Student: What is the target, and where is the site?

Tutor: It is the quinol monooxygenase YgiN from Paracidovorax valerianellae, and the site is a mostly helical surface with both nonpolar and polar side chains. The binder is a nanobody, numbered sequentially along its chain. All structures here, and all verdicts on whether binding rises, falls or holds, are computed rather than measured.

Student: The target sequence is: MPLPMTMTAAHVLISFTARPEAATTFQALMAQVRHDLPAVPGCRSVRVFTQHDDPCKVTLLETWASVAAHQAHIAQVVSSGAWDALAAHLSEAPESRYLNEMAD

The starting nanobody is: QVQLVEYGGGSVQAGGYLRLSCVASGSISSINLMGWYRQAPGKERELVASIVTEDITDYADSVKGRFTISRDNAKNTVYLQMNSLKPEDTAVYYCAALRLSKDFKVYWGQGTQVTVSS

Is the L33I variant predicted to bind less well than this starting design?

Tutor: Yes, much less well. The binder's Leu33, in CDR1, rests against target Leu29, while the isoleucine variant has no reliable pose. Isoleucine is equally greasy but branches nearer the backbone, so shape probably matters here.

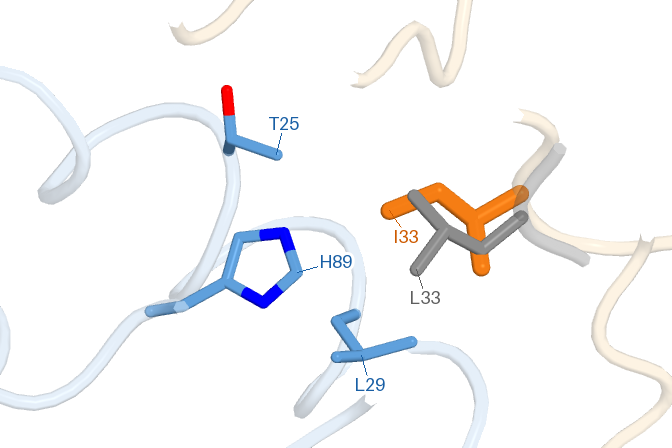
L33I near target Thr25, Leu29 and His89, with the old side chain gray, the new one orange and target residues blue. Only one of the repeated predictions is pictured each time, with dashes for its possible hydrogen bonds; some don't hold up in repeat predictions, and the text doesn't count them.

Student: Is the V52L variant predicted to be the better binder?

Tutor: No, far worse. Val52, in the binder's CDR2, only grazes target Thr25, Ala28 and Leu29. With leucine, no convincing complex emerges, perhaps because a longer side chain has no room.

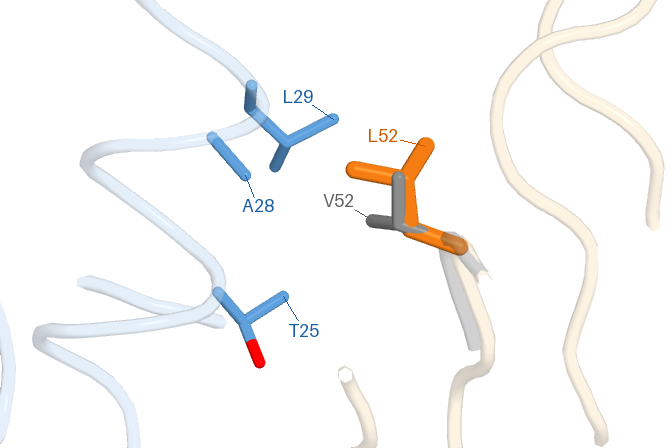
V52L near target Thr25, Ala28 and Leu29.

Student: Would D103R with F104W, both in CDR3, impair recognition?

Tutor: No, predicted recognition improves, making this the best design so far. Binder Arg103 lies against target Gln76, and the backbone hydrogen bond to Gln76 passes from position 103 to 104. Trp104 keeps phenylalanine's contacts with target Val33, His73, Val77 and Ser80, and trades Leu37 and Val40 for Ala82 and Leu86. The larger ring may suit this mostly nonpolar patch, though neither replacement can be credited alone.

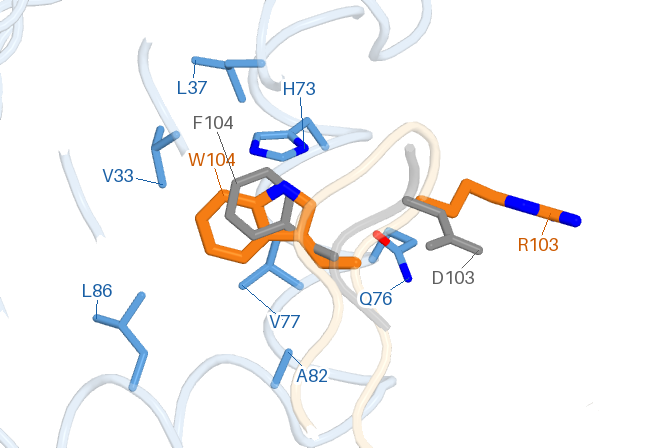
F104W and D103R near target Val33, Leu37, His73, Gln76, Val77, Ala82 and Leu86.

Student: Where does Y59W with L100K stand relative to that design?

Tutor: Far behind in the predictions, with no dependable pose. Binder Tyr59 only skims target Arg19 and Glu21, and Leu100 now just brushes target Leu29, Val33 and Asp36. A charge near that leucine and valine may be costly, but the bulkier tryptophan could also be responsible.

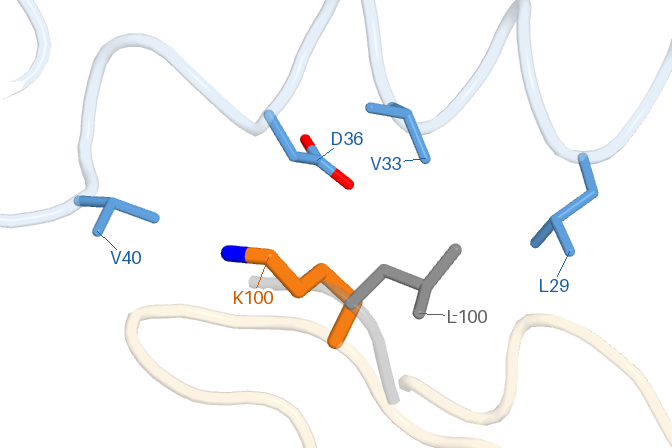
L100K near target Leu29, Val33, Asp36 and Val40.

Student: What does V106T do to affinity?

Tutor: It lowers predicted affinity. Val106, in the binder's CDR3, sits against target Gly81 and Ala82. Threonine hydrogen-bonds to both backbones but stops packing against Ala82. The new bonds apparently do not repay the lost nonpolar contact and the cost of taking a hydroxyl out of water.

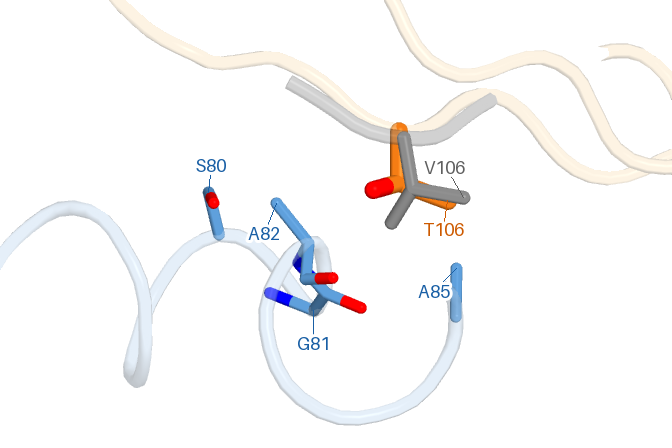
V106T near target Ser80, Gly81, Ala82 and Ala85.

Student: Say what S50Y does to the interaction.

Tutor: It is predicted to loosen it greatly. Ser50, in the binder's CDR2, hydrogen-bonds to target His89, and with tyrosine the binder cannot be placed reliably. The ring is probably too large for the space.

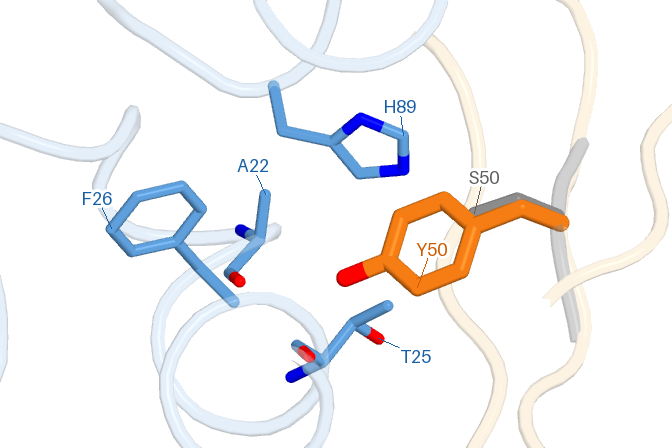
S50Y laid onto the earlier design's pose, near target Ala22, Thr25, Phe26 and His89.

Student: Does the variant with L33R and S101T bind less well than the best design so far?

Tutor: Yes, it is predicted to be much weaker, and its pose is uncertain. Binder Leu33 packs against target Leu29 and His89, while Ser101 lightly touches target Asp36 and Val40. Putting a long, charged arginine into leucine's place is the likelier culprit, though that is not isolated.

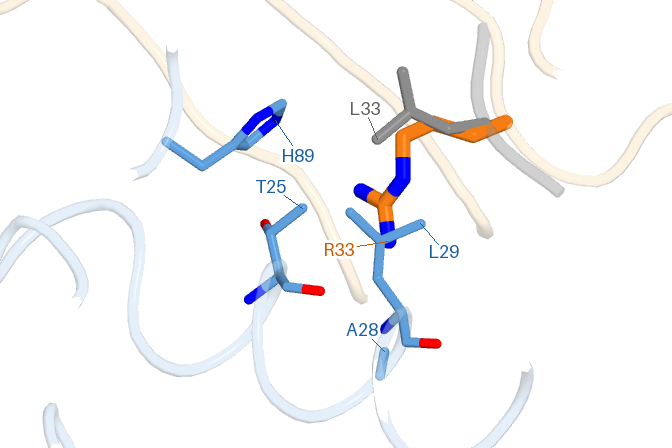
L33R laid onto the earlier design's pose, near target Thr25, Ala28, Leu29 and His89.

Student: Is the R103S variant the better binder?

Tutor: No, it is predicted worse. The binder's arginine lies along target Gln76, which serine hardly reaches. Binder Asp58 gains a backbone hydrogen bond to target Thr25, but that apparently cannot make up for the lost reach.

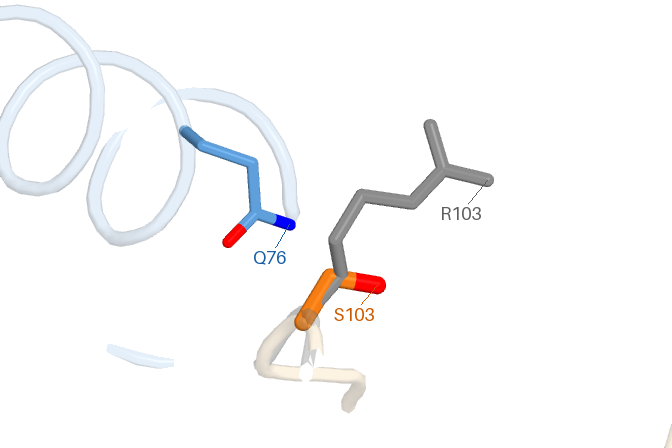
R103S near target Gln76.

Student: N32I with R103T would impair recognition. True?

Tutor: True, in the predictions. Binder Asn32 both touches and hydrogen-bonds to target Gln32, and isoleucine keeps only the touch. Threonine at 103, like serine, scarcely meets target Gln76. Either loss could explain the decline, which comes despite binder Leu100 gaining contact with target Gln32.

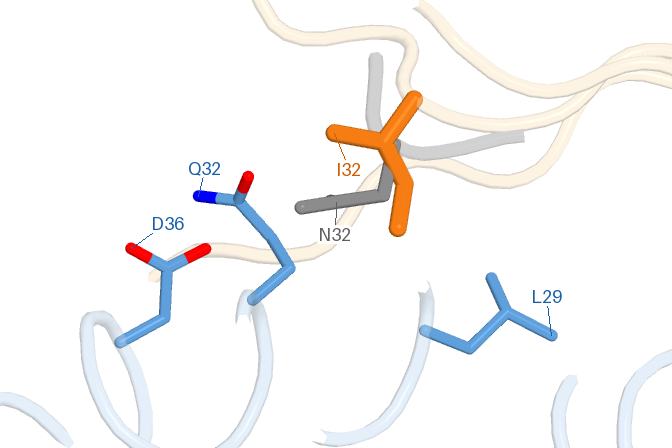
N32I near target Leu29, Gln32 and Asp36.

Student: Where does L98Y with L100F stand?

Tutor: Behind the best design so far, as modelled. In CDR3, Tyr98 adds target Ala85 to leucine's contact with Ala82, while Phe100 makes only glancing contacts. Binder Tyr37 loses its hydrogen bond to the target's Ala85 backbone, and binder Leu47 and Val106 lose target His89 and Ala82, respectively. The rings may be nudging their neighbours away.

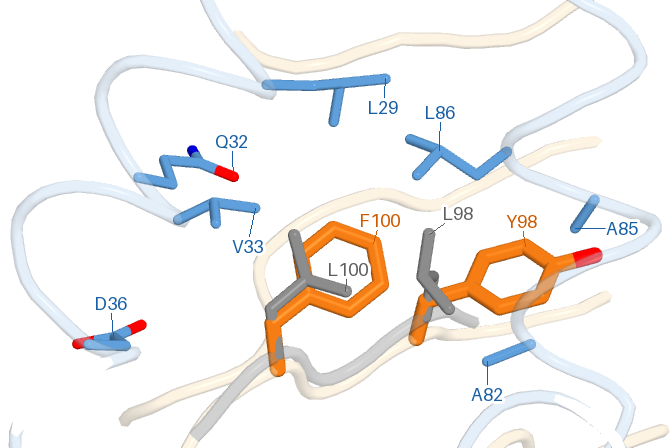
L100F and L98Y near target Leu29, Val33, Asp36, Ala82, Ala85 and Leu86.

Student: What does V106F do to affinity?

Tutor: Computed affinity falls. Phenylalanine keeps target Gly81 but exchanges Ala82 for Ala85. Again the binder's framework suffers, with Tyr37 losing its hydrogen bond and Leu47 leaving target His89. Taken with the threonine variant, this suggests that position 106 needs something compact and nonpolar.

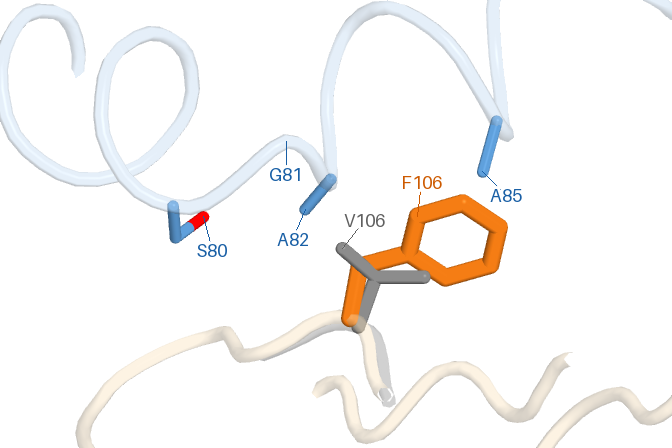
V106F near target Ser80, Gly81, Ala82 and Ala85.

Student: What happens to the interaction with S50Y and D58S together?

Tutor: It is predicted to loosen sharply, leaving no credible pose. Binder Ser50 bonds to target His89, while Asp58 forms a salt bridge with target Arg19 and touches Ala22 and Thr25. S50Y does similar damage alone, so we learn little about position 58.

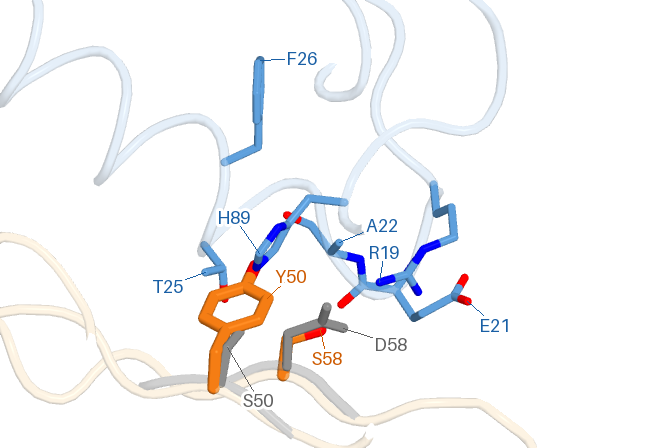
S50Y and D58S laid onto the earlier design's pose, near target Arg19, Glu21, Ala22, Thr25, Phe26 and His89.

Student: Does the variant with I56S and W104L bind less well?

Tutor: Yes, far less well by prediction, with no settled placement. Binder Ile56 covers target Thr24, Thr25 and Ala28, and Trp104 spans the patch around target Val77 and Leu86. Both replacements remove nonpolar surface, so either could be responsible.

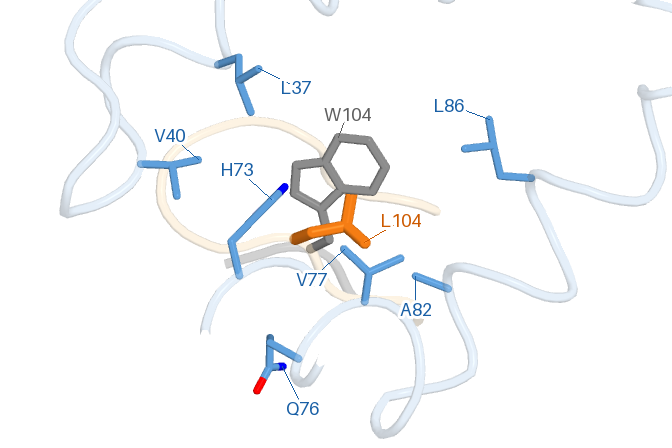
W104L near target Leu37, Val40, His73, Gln76, Val77, Ala82 and Leu86.

Student: Is L98A with L100S predicted to give the better binder?

Tutor: No, a much worse one, without a trustworthy pose. Binder Leu98 meets target Ala82, and Leu100 borders target Leu29 and Val33. Shrinking both may leave this nonpolar surface uncovered or undermine the shape of CDR3.

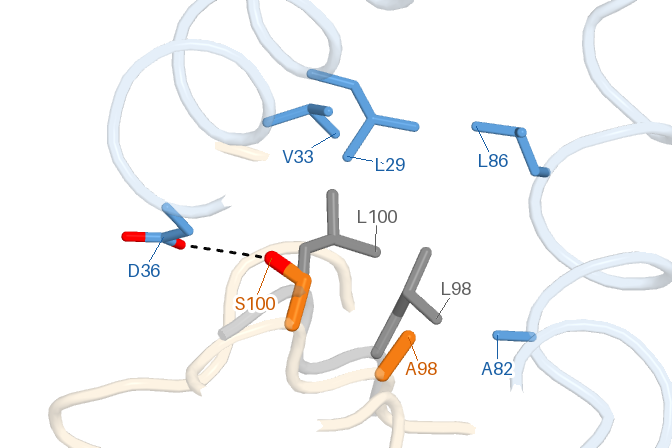
L100S and L98A near target Leu29, Val33, Asp36, Ala82 and Leu86.

Student: Would I56L with L100R impair recognition?

Tutor: Yes, predicted recognition suffers badly, and no clear pose remains. Leucine may fit target Thr24, Thr25 and Ala28 less well than isoleucine does. Arginine at 100, like lysine earlier, would bring charge near target Leu29 and Val33, although Asp36 is also close. The two effects cannot be separated.

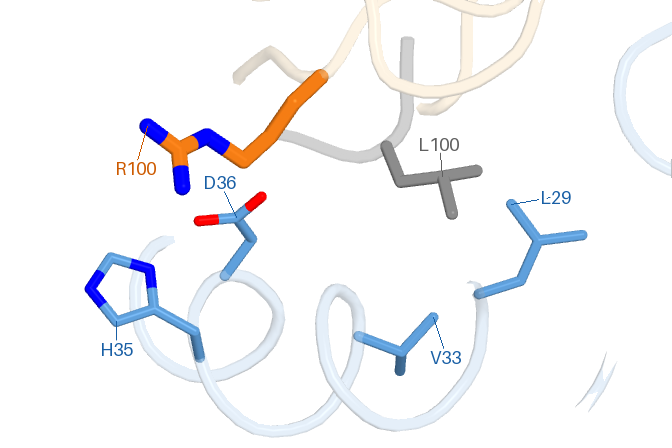
L100R laid onto the earlier design's pose, near target Leu29, Val33, His35 and Asp36.

Student: Where does L98F with S101A stand?

Tutor: Far behind in predicted binding, and its placement is unresolved. A ring might crowd binder Leu98's spot against target Ala82, while alanine removes a hydroxyl near target Asp36. Yet the tyrosine variant at 98 retains a pose, so bulk alone is an incomplete explanation.

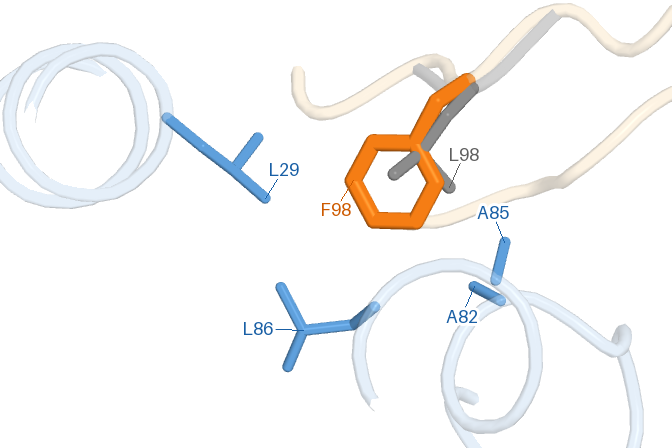
L98F near target Leu29, Ala82, Ala85 and Leu86.

Student: What does V52T do to affinity?

Tutor: It raises predicted affinity greatly, and this becomes the best design so far. Binder Val52 by now packs against target Ala28 and Leu29, whereas threonine only grazes them and Thr25. Elsewhere, binder Lys64 gains a salt bridge with target Glu21 and Leu100 regains target Leu29, while binder Asp58, Lys102 and Trp104 lose target Thr25, Ala39 and His73, respectively. Threonine keeps valine's size, unlike leucine, and may let the binder settle differently. Its own contacts do not explain the gain.

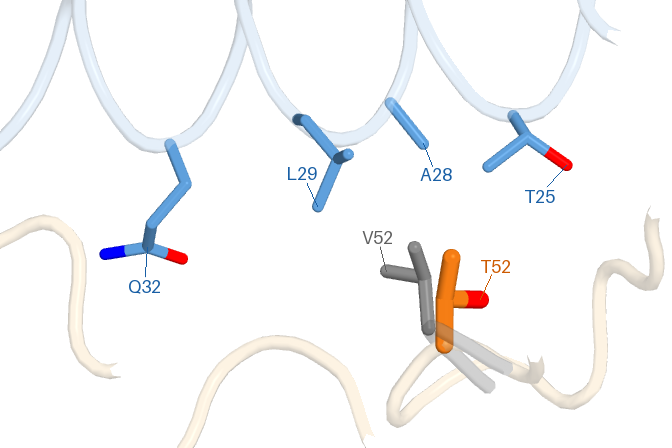
V52T near target Thr25, Ala28, Leu29 and Gln32.

Student: Say what T53S with D58Y does to the interaction.

Tutor: It tightens the modelled interaction, so both are carried forward. In CDR2, Thr53 has no lasting contact, but Ser53 hydrogen-bonds to target Gln32. Tyr58 gives up the salt bridge with target Arg19, keeps Ala22 and His89, and adds Glu21 and Thr25. Binder Thr52 and Leu100 also gain packing against target Leu29 and Leu86, respectively. The new bond, the broad ring or both could be responsible.

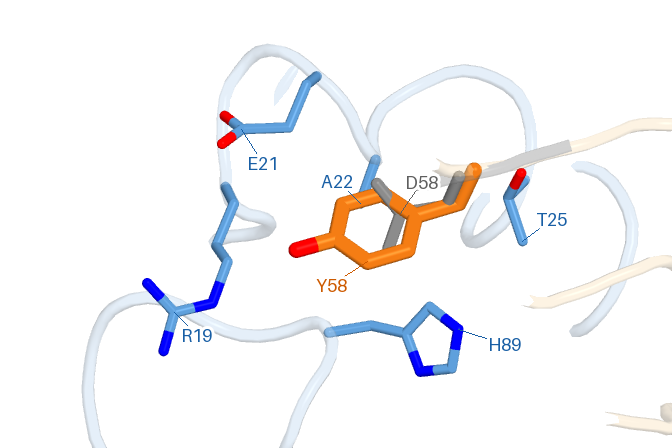
D58Y near target Arg19, Glu21, Ala22, Thr25 and His89.

Student: In this background, does S50Y bind less well than the best design so far?

Tutor: Yes, it is predicted to be far weaker. The binder adopts a different pose, with Tyr50 against target Ala72 and Ala75 in place of serine's bond to His89. This again suggests that the ring does not fit the original site.

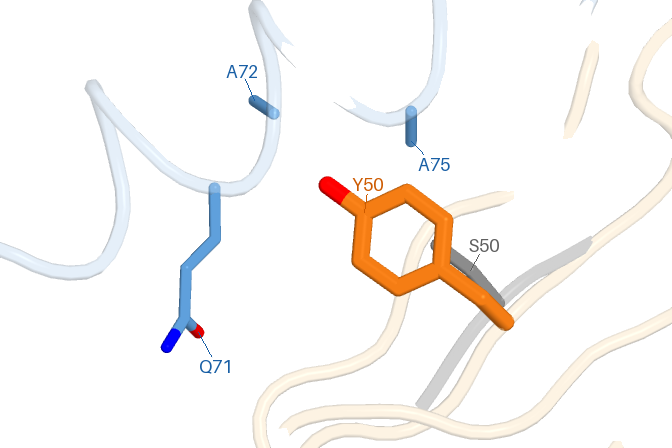
S50Y near target Gln71, Ala72 and Ala75, with the old binder laid onto the new pose.

Student: Which design is best overall?

Tutor: The one carrying V52T, T53S, D58Y, D103R and F104W. It is predicted to bind far better than the start, with a confidently modelled interface.

Its sequence is: QVQLVEYGGGSVQAGGYLRLSCVASGSISSINLMGWYRQAPGKERELVASITSEDITYYADSVKGRFTISRDNAKNTVYLQMNSLKPEDTAVYYCAALRLSKRWKVYWGQGTQVTVSS

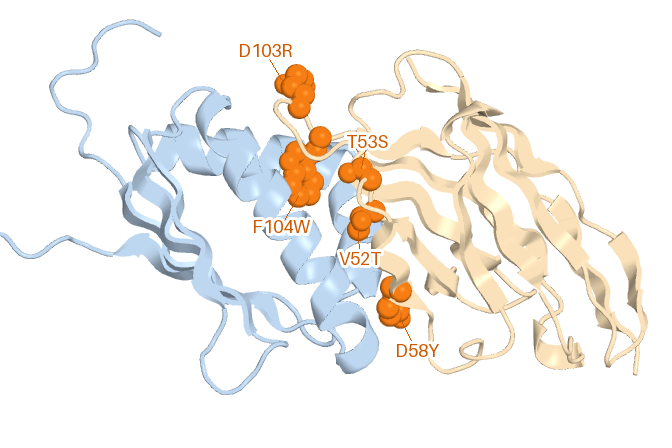
The final complex, with the target pale blue, the binder pale orange and side chains that differ from the start as orange spheres.

Student: So what does this target want from a binder?

Tutor: The predictions favor nonpolar side chains of the right shape: binder Leu33 against target Leu29, and Val106 against target Gly81 and Ala82. With evidence only from paired replacements, they also favor Ile56 over target Thr24 and Thr25, leucines at 98 and 100 by target Leu86, and broad rings at 58 and 104, facing target Ala22 and Val77, respectively.

Among the binder's polar residues, they favor a small Ser50 bonding to target His89, threonine at 52, and a long Arg103 reaching target Gln76. The preferred design also has Asn32 and Ser53 bonding to target Gln32, and framework Tyr37 and Leu47 meeting target Ala85 and His89.

They argue against extra bulk at binder positions 50, 52 and 106, isoleucine at 33, short side chains at 103 and, less certainly, charge at 33 or 100. As V106T suggests, added hydrogen bonds need not pay for lost packing.